The target is a RusA family crossover junction endodeoxyribonuclease from Bifidobacterium.

Target sequence: MNSIEFDVIGEPAPKGSYNAVTNRRTGKTAFIPNNKREMPWRQNVEHAATKAWHDRTGNPTMPRLDGPLTFNAVFYLTRPKTVKRALPTAKNDLDKIIRSTWDALTQSGLIADDGRIWQIGHASKRYADSQHKHGAHITIQWDRPQDHEKEQQP

Starting binder sequence: GLIEEIRALYRKAERLYEKYEGVYANIFFFASLIMAGLEILLELLAENDSADMRRQVRKIFNQLQENYRVLAKIAEKAARMQQ

Modelled complex:
Amino acid sequence: MNSIEFDVIGEPAPKGSYNAVTNRRTGKTAFIPNNKREMPWRQNVEHAATKAWHDRTGNPTMPRLDGPLTFNAVFYLTRPKTVKRALPTAKNDLDKIIRSTWDALTQSGLIADDGRIWQIGHASKRYADSQHKHGAHITIQWDRPQDHEKEQQP
Amino acid sequence: GLIEEIRALYRKAERLYEKYEGVYANIFFFASLIMAGLEILLELLAENDSADMRRQVRKIFNQLQENYRVLAKIAEKAARMQQ
Repeated sequence: MNSIEFDVIGEPAPKGSYNAVTNRRTGKTAFIPNNKREMPWRQNVEHAATKAWHDRTGNPTMPRLDGPLTFNAVFYLTRPKTVKRALPTAKNDLDKIIRSTWDALTQSGLIADDGRIWQIGHASKRYADSQHKHGAHITIQWDRPQDHEKEQQP
Repeated sequence: GLIEEIRALYRKAERLYEKYEGVYANIFFFASLIMAGLEILLELLAENDSADMRRQVRKIFNQLQENYRVLAKIAEKAARMQQ
């Protein structure tokens, strides 16, 4: 099996930011995470990834896919009531949604590390509608480039 | 006061961390981040107890408190789905 494909339900959210506090007495700056919107999205991704692997394989142990990996996704964002345009070209940045999603895939144990993703096949954000609830459709594919070693002979 | 509030929220986050260790990776992970943030706030106050530092710490504490509330709701939903 060289691919896994699943849906995530819930509002896609970007990677959270930090609050910086400078202690003027010591001259040091502390960075404190702020993850309010990211937390439910990452939980939904982890749940969906875990369920997809278990449903597909019967195995509760996550595979920690070592790659090389190709990532594909379509994210479905809630359309604000006043927005008429076809495509979501405002907040939230696609790359930051991908960032939080990759962190969740790694945390779930589906992939060993996001550094193993060598290619994004396609990635887009769209508005949710009656056919596609807010969430994402995700596909992970894997191949090993070194599989050609046995064909080296004269 | 502020220190007592920080310690109280730390204990709440610690209970989530302990309850979900090994079960829901994201829940105990985010609980640990809230705990780490609260420890930093206590260190800042220990190093600098000025009114300005207390105002900054109060703002960050309020944000960590909201992060905890969101995480607790996620955890409650997860627990109900296990029943």

All structures and binding effects described here are computed predictions, not measurements.

The first step changes binder phenylalanine 30 to glutamine in the second helix, where the ring rests against target Asn35, Met39 and Arg42. The predicted interaction is essentially unaffected, so the starting design remains the baseline. Gln30 keeps Met39, loses Arg42 and hydrogen-bonds to Asn35, perhaps making up for the lost packing.

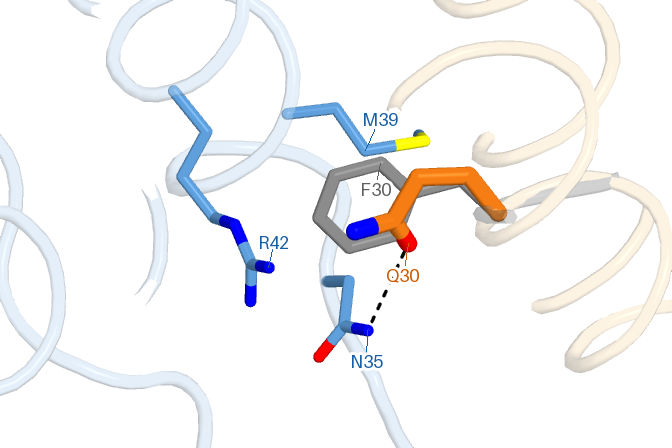
Phenylalanine 30 to glutamine near target Asn35, Met39 and Arg42, with the old side chain gray, the new one orange and target residues blue. Dashes in these pictures mark polar contacts in a single prediction; the text follows the consensus of the predictions, so the two can differ.

Step two changes leucine 41 to asparagine, at a second-helix position that touches Ile32 on a target strand. Predicted binding is greatly reduced, and the variant has no reliable placement on the target. A polar amide is probably a poor substitute for leucine in this nonpolar spot.

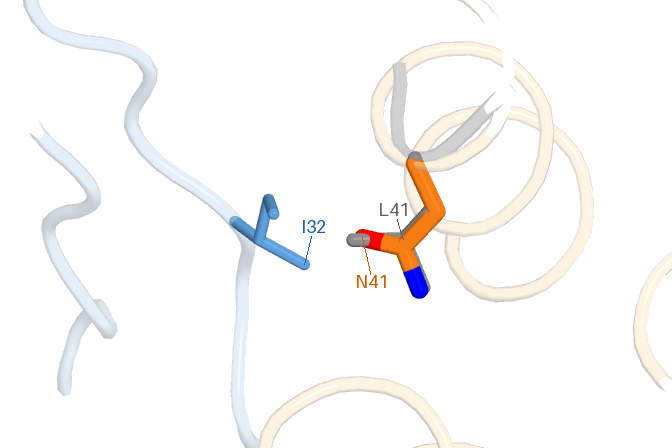
Leucine 41 to asparagine beside target Ile32, overlaid on the baseline pose.

Step three combines leucine 44 to phenylalanine, asparagine 48 to phenylalanine and asparagine 67 to arginine. Leu44 touches target Val21 and Ala30, while loop residue Asn48 hydrogen-bonds to target Asn23 and touches Arg25. Asn67, in the third helix, hydrogen-bonds to target Asn34 and the backbone of Asn35 and Lys36. Modelled recognition is far poorer, with no dependable pose. Added bulk or lost hydrogen bonds could be responsible, but the substitutions cannot be separated.

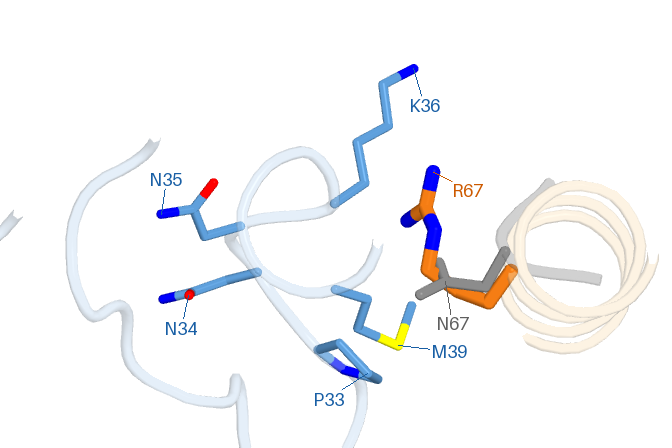
Asparagine 67 to arginine with target Pro33, Asn34, Asn35, Lys36 and Met39.

Step four makes phenylalanine 30 to alanine, isoleucine 40 to valine and leucine 41 to methionine. Phe30 covers target Asn35, Met39 and Arg42, and the other two meet target Ile32. The predicted interaction suffers badly. Val40 and Met41 still reach Ile32, but Ala30 keeps only Met39, and binder Asn67 loses its bond to the target Lys36 backbone. Thinner packing may contribute.

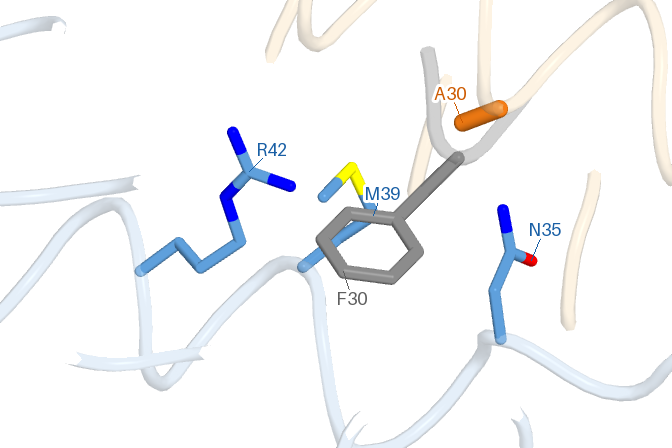
Phenylalanine 30 to alanine with target Asn35, Met39 and Arg42.

Step five tries phenylalanine 30 to arginine, isoleucine 40 to threonine and valine 70 to isoleucine. Alongside the Phe30 and Ile40 contacts just described, this involves Val70, which lies against target Lys36 and Met39. Expected binding falls sharply, and no pose is trustworthy. A positive charge near target Arg42 and a hydroxyl near Ile32 are both plausible liabilities.

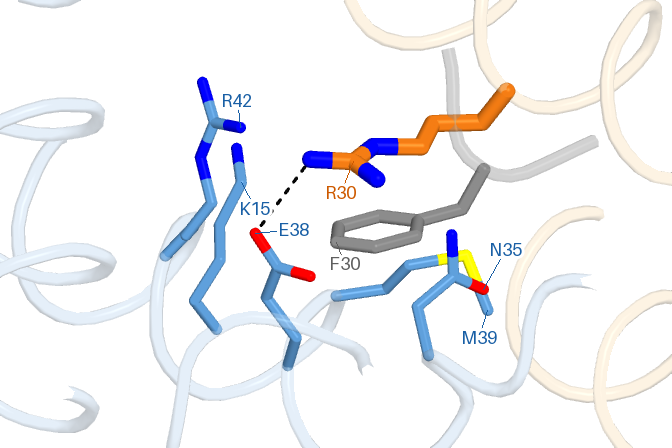
Phenylalanine 30 to arginine with target Lys15, Asn35, Glu38, Met39 and Arg42.

Step six joins alanine 25 to valine, phenylalanine 30 to leucine and glutamate 66 to tyrosine. The original residues touch target Gln107, the patch around Met39, and Lys36, respectively. Computed recognition is much poorer. Val25 only grazes Gln107, Leu30 retains just Met39, and Tyr66 meets Lys36 without a complementary charge. Binder Leu41 and Leu64 also leave target Ile32, suggesting a widely loosened fit.

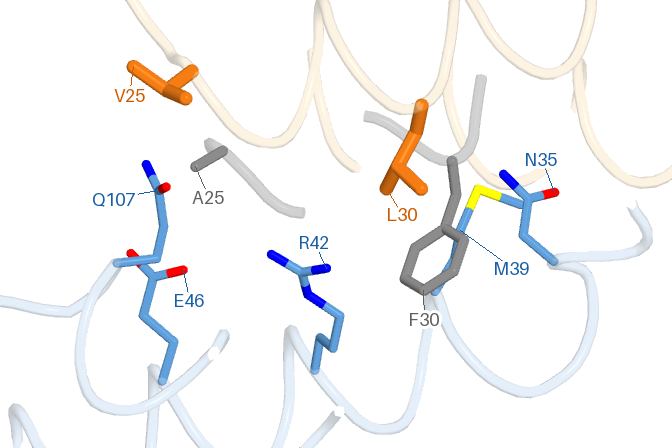
Phenylalanine 30 to leucine and alanine 25 to valine with target Asn35, Met39, Arg42, Glu46 and Gln107.

Step seven makes isoleucine 40 to alanine, asparagine 67 to glutamine and leucine 71 to phenylalanine. Ile40 touches target Ile32, Asn67 bonds to the target's Asn34 to Lys36 stretch, and Leu71 touches target Met39. The modelled interaction suffers. Gln67 remains well hydrogen-bonded and Phe71 keeps Met39, while Ala40 scarcely reaches Ile32. That gap is a possible cause, though it is not tested alone.

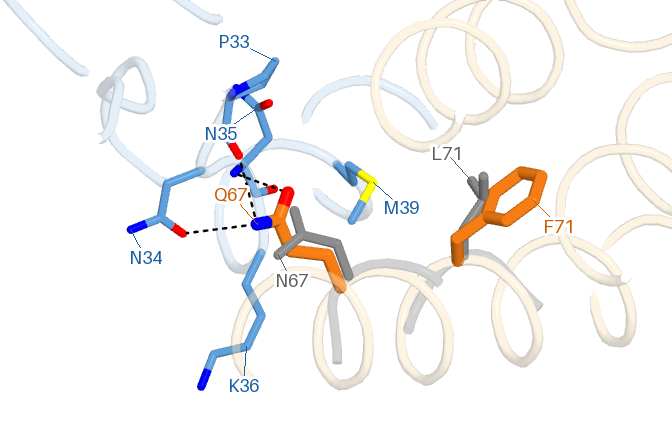
Asparagine 67 to glutamine and leucine 71 to phenylalanine with target Pro33, Asn34, Asn35, Lys36 and Met39.

Step eight changes alanine 25 to lysine, early in the second helix against target Gln107. Predicted binding is about unchanged, and the baseline stands. Lys25 keeps the contact and adds a hydrogen bond through its backbone, while binder Asn67 loses its bond to target Asn34. The site seems to have room for a long, flexible side chain.

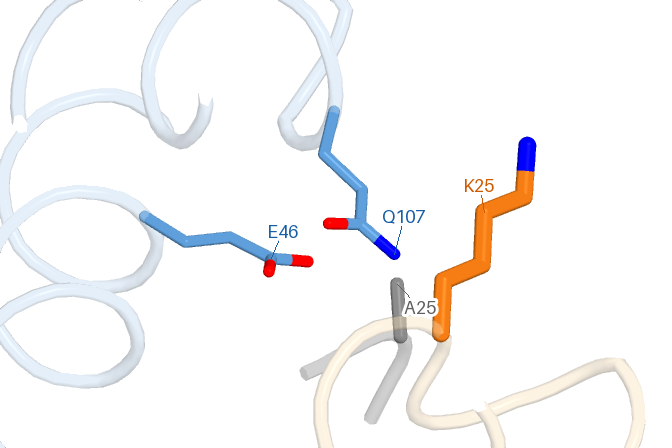
Alanine 25 to lysine with target Glu46 and Gln107.

Step nine combines phenylalanine 30 to valine, leucine 44 to isoleucine and asparagine 67 to glutamine. These residues contact the target around Met39, at Val21 and Ala30, and from Asn34 to Lys36, respectively. Predicted recognition is poorer. The binder shifts: Val30 keeps only Met39, Ile44 moves to Asn23, and Gln67 touches Ile32 without hydrogen bonding. Binder Tyr24 gains contacts with target Gln43, Glu46 and His47, apparently too little to compensate.

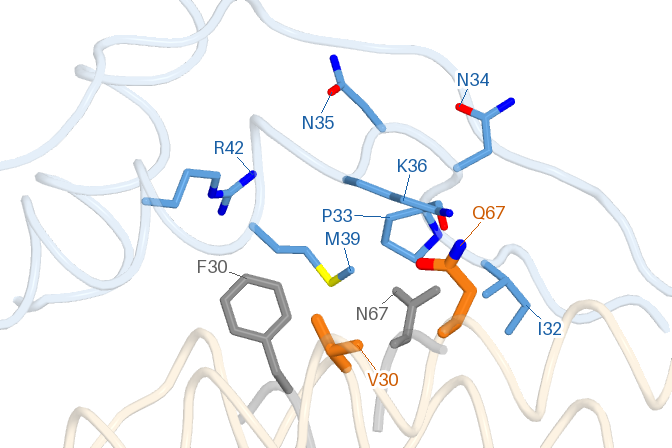
Asparagine 67 to glutamine and phenylalanine 30 to valine with target Ile32 through Lys36, Met39 and Arg42.

Step ten changes glycine 37 to phenylalanine, where the second helix just brushes target Ile32. The computed interaction suffers severely. The ring reaches target Ile32 and Pro33, but binder Ile40 and Leu41 lose Ile32, and Leu44 loses target Ala30. It probably props the helix away from a strand that glycine lets it approach.

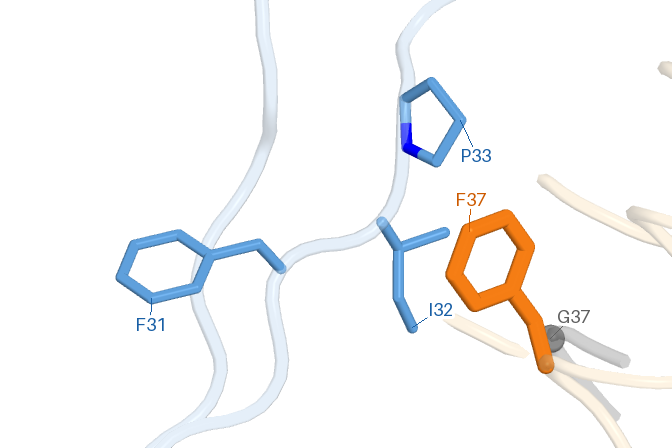
Glycine 37 to phenylalanine with target Phe31, Ile32 and Pro33.

Step eleven changes isoleucine 60 to alanine, at a third-helix site touching target Asn19, Val21 and Ile32. Modelled binding stays about level, and the substitution is not kept. Ala60 retains only Ile32, while binder Gln56 gains a hydrogen bond to the target Thr22 backbone. Bulk here appears dispensable.

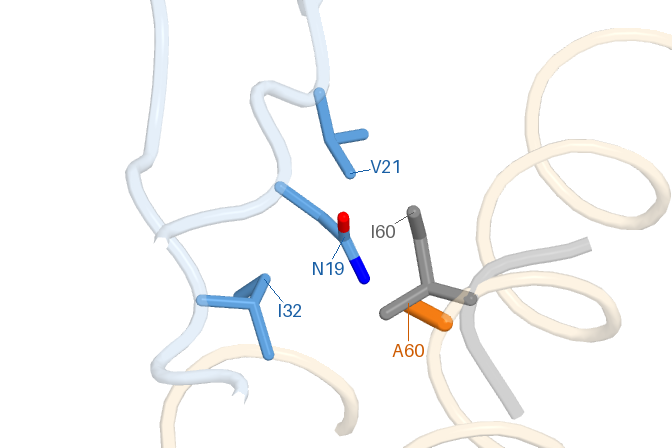
Isoleucine 60 to alanine with target Asn19, Val21 and Ile32.

Step twelve changes leucine 64 to phenylalanine, in the third helix facing target Ile32. Predicted recognition is better, and this variant becomes the baseline. Phe64 stays on Ile32 as the binder shifts. Binder Tyr24 gains target Gln43 and Glu46, Phe30 trades target Asn35 for Pro33, and Ile40 and Leu41 leave Ile32. The benefit may come from the whole rearrangement rather than the ring's own contact.

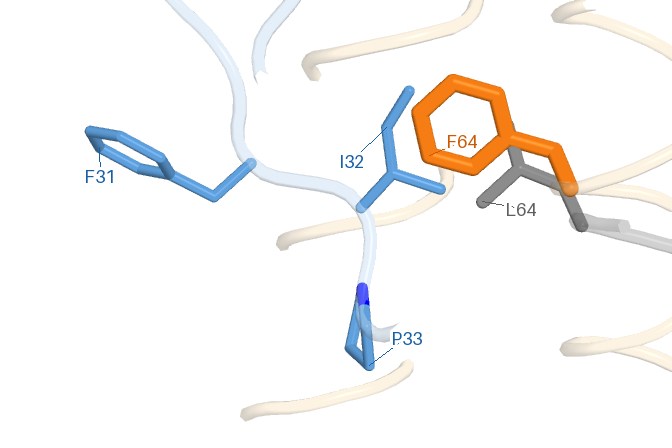
Leucine 64 to phenylalanine with target Phe31, Ile32 and Pro33.

Step thirteen changes glutamine 63 to lysine. This third-helix glutamine hydrogen-bonds to target Asn19 and touches Ile32. The expected interaction is largely unaffected, and Gln63 stays. Lysine makes only glancing contact with either residue, which suggests that the hydrogen bond contributes little.

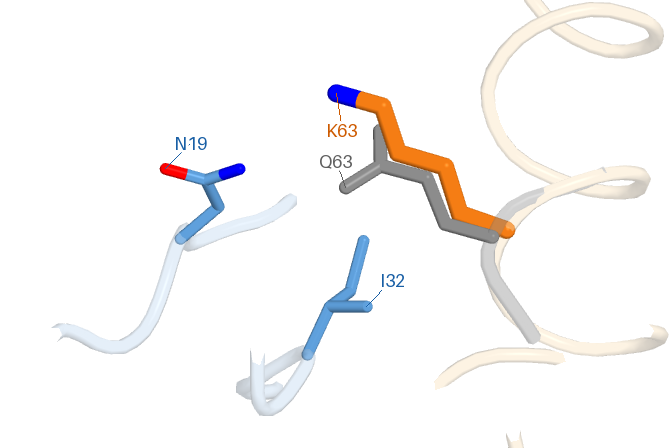
Glutamine 63 to lysine with target Asn19 and Ile32.

Step fourteen changes isoleucine 74 to valine, late in the third helix against Met39, Pro40 and Gln43 of a target helix. Predicted binding improves, and Val74 joins Phe64 in the baseline. Valine keeps the same partners, and binder Ala78 now reaches Gln43. The shorter side chain may let the helices settle closer.

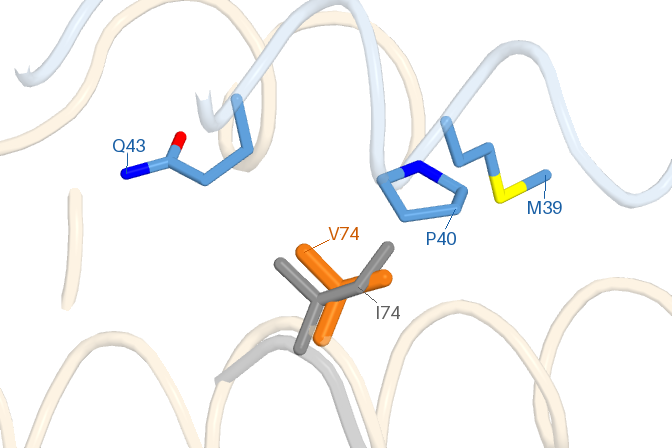
Isoleucine 74 to valine with target Met39, Pro40 and Gln43.

Step fifteen changes alanine 36 to aspartate, at a second-helix position that hardly touches target Ala30. Computed recognition is intact but no better, so the baseline holds. Asp36 is equally peripheral, which probably explains why its charge is tolerated. Elsewhere, binder Asn26 gains contact with target Ala104.

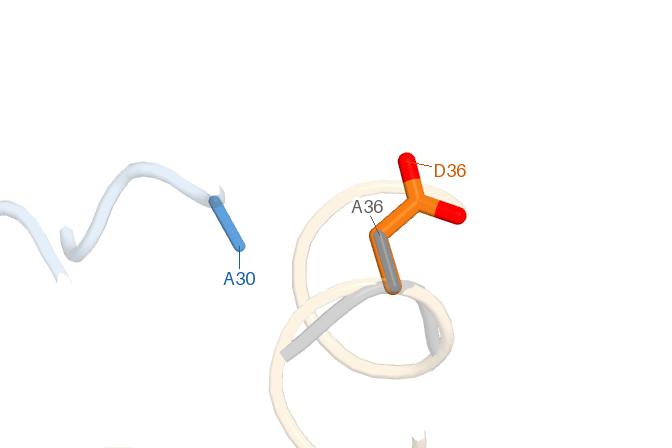
Alanine 36 to aspartate beside target Ala30.

Step sixteen tries glutamine 63 to lysine on the current baseline, where Gln63 hydrogen-bonds to target Asn19. The predicted interaction is again about the same, and lysine is not adopted. Lys63 rests on target Ile32 instead, and binder Phe29 loses target Arg42. The Asn19 bond still looks optional.

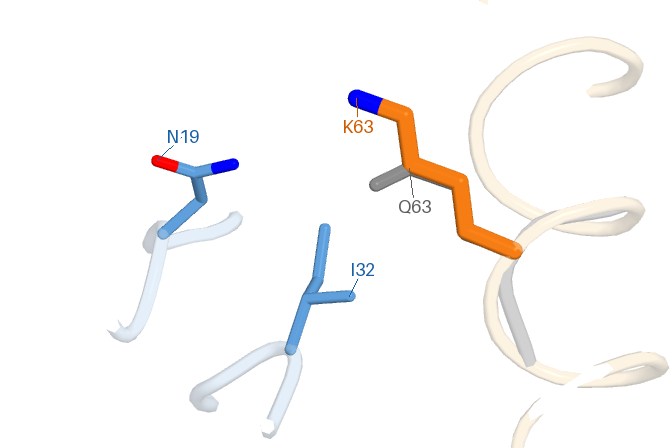
Glutamine 63 to lysine near target Asn19 and Ile32.

Step seventeen combines isoleucine 27 to glutamine, glutamate 47 to tryptophan and phenylalanine 64 to serine. Ile27 touches target Gln43, Glu47 hydrogen-bonds to target Asn23 and forms a salt bridge with Arg25, and Phe64 covers target Val21 and Ile32. Modelled binding drops steeply, leaving no credible pose. Losing the charge pair, the nonpolar packing or both could account for this.

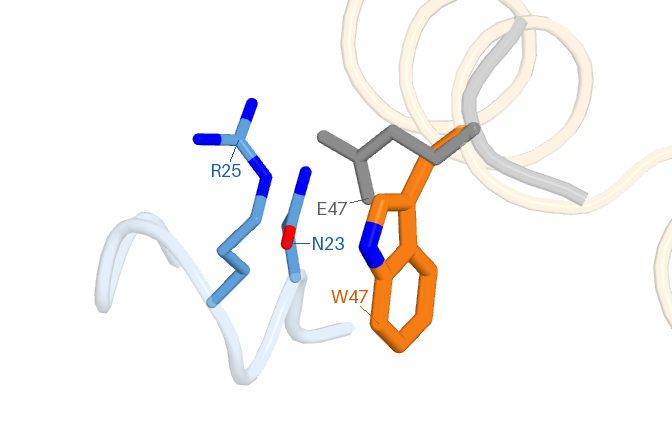
Glutamate 47 to tryptophan with target Asn23 and Arg25, overlaid on the baseline pose.

Step eighteen changes alanine 36 to isoleucine, at the fringe of target Ala30. Predicted recognition is much the same, and the baseline is retained. Ile36 makes fuller contact with Ala30, but as with aspartate, the side chain here seems to matter little.

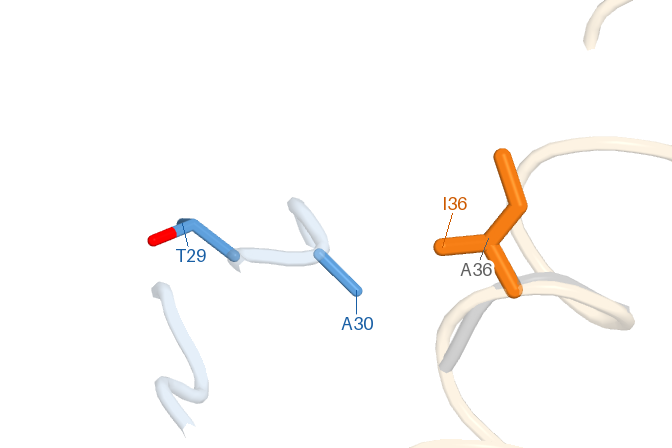
Alanine 36 to isoleucine with target Thr29 and Ala30.

Step nineteen makes phenylalanine 29 to tyrosine, alanine 36 to aspartate and phenylalanine 64 to leucine. Phe29 lies against target Arg42 and Gln107, Ala36 skims target Ala30, and Phe64 touches target Val21 and Ile32. The predicted interaction benefits, and all three substitutions are kept. Tyr29 has the same partners, Asp36 stays peripheral, and Leu64 keeps only Ile32. Binder Asn26 gains target Ala104, while Val74 loses target Met39. Tyrosine's hydroxyl may suit its polar neighbours, but the contacts do not explain the gain, and aspartate alone made little difference.

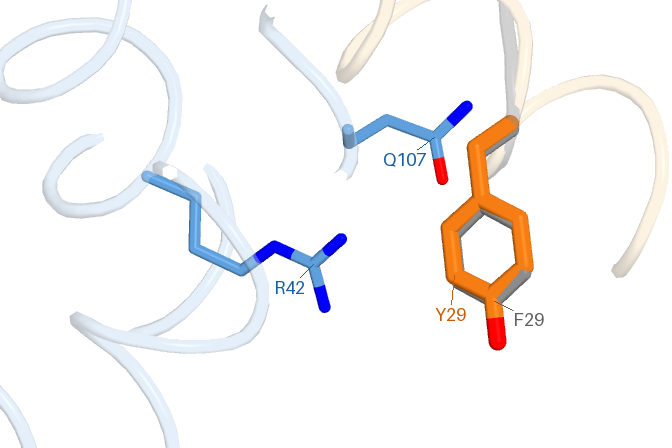
Phenylalanine 29 to tyrosine with target Arg42 and Gln107.

This variant is the best design overall, with a confidently modelled interface and far better predicted binding than the start. It carries Tyr29, Asp36 and Val74, with position 64 back to leucine.

Final binder sequence: GLIEEIRALYRKAERLYEKYEGVYANIFYFASLIMDGLEILLELLAENDSADMRRQVRKIFNQLQENYRVLAKVAEKAARMQQ

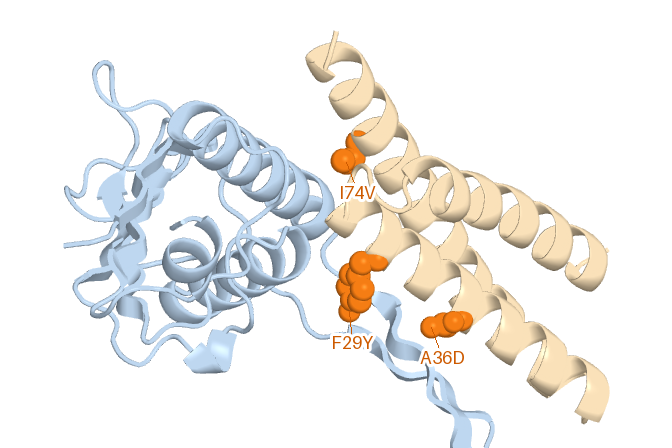
The final complex, with the target pale blue, the binder pale orange and side chains that differ from the start as orange spheres.

The predictions favor a binder whose second and third helices lay nonpolar side chains against the target's strands around Val21 and Ile32 and its helix around Met39. On the strands, that means isoleucine at binder position 40, leucine at 44, and leucine or phenylalanine at 64. Around Met39, it means phenylalanine at 30 (glutamine is tolerated), Val70 and Leu71, with valine preferred to isoleucine at 74.

The favored design also keeps an aromatic ring at 29 against target Arg42 and Gln107. Its polar anchors include binder Asn26 bonding to target Arg42 and Glu46, Asn67 bonding to the target Pro33 backbone, and Glu43 and Glu47 pairing with target Lys28 and Arg25, although none is tested by a single substitution. Positions 25, 36, 60 and 63 each accept some change.

The clearest things to avoid are a bulky ring at 37 and a polar amide at 41, even though neither position contacts the target in the final model. Combinations that shrink or add charge at 30, shrink 40, or replace Asn67 or Glu47 are also disfavored in the predictions, with no single substitution shown to be the cause.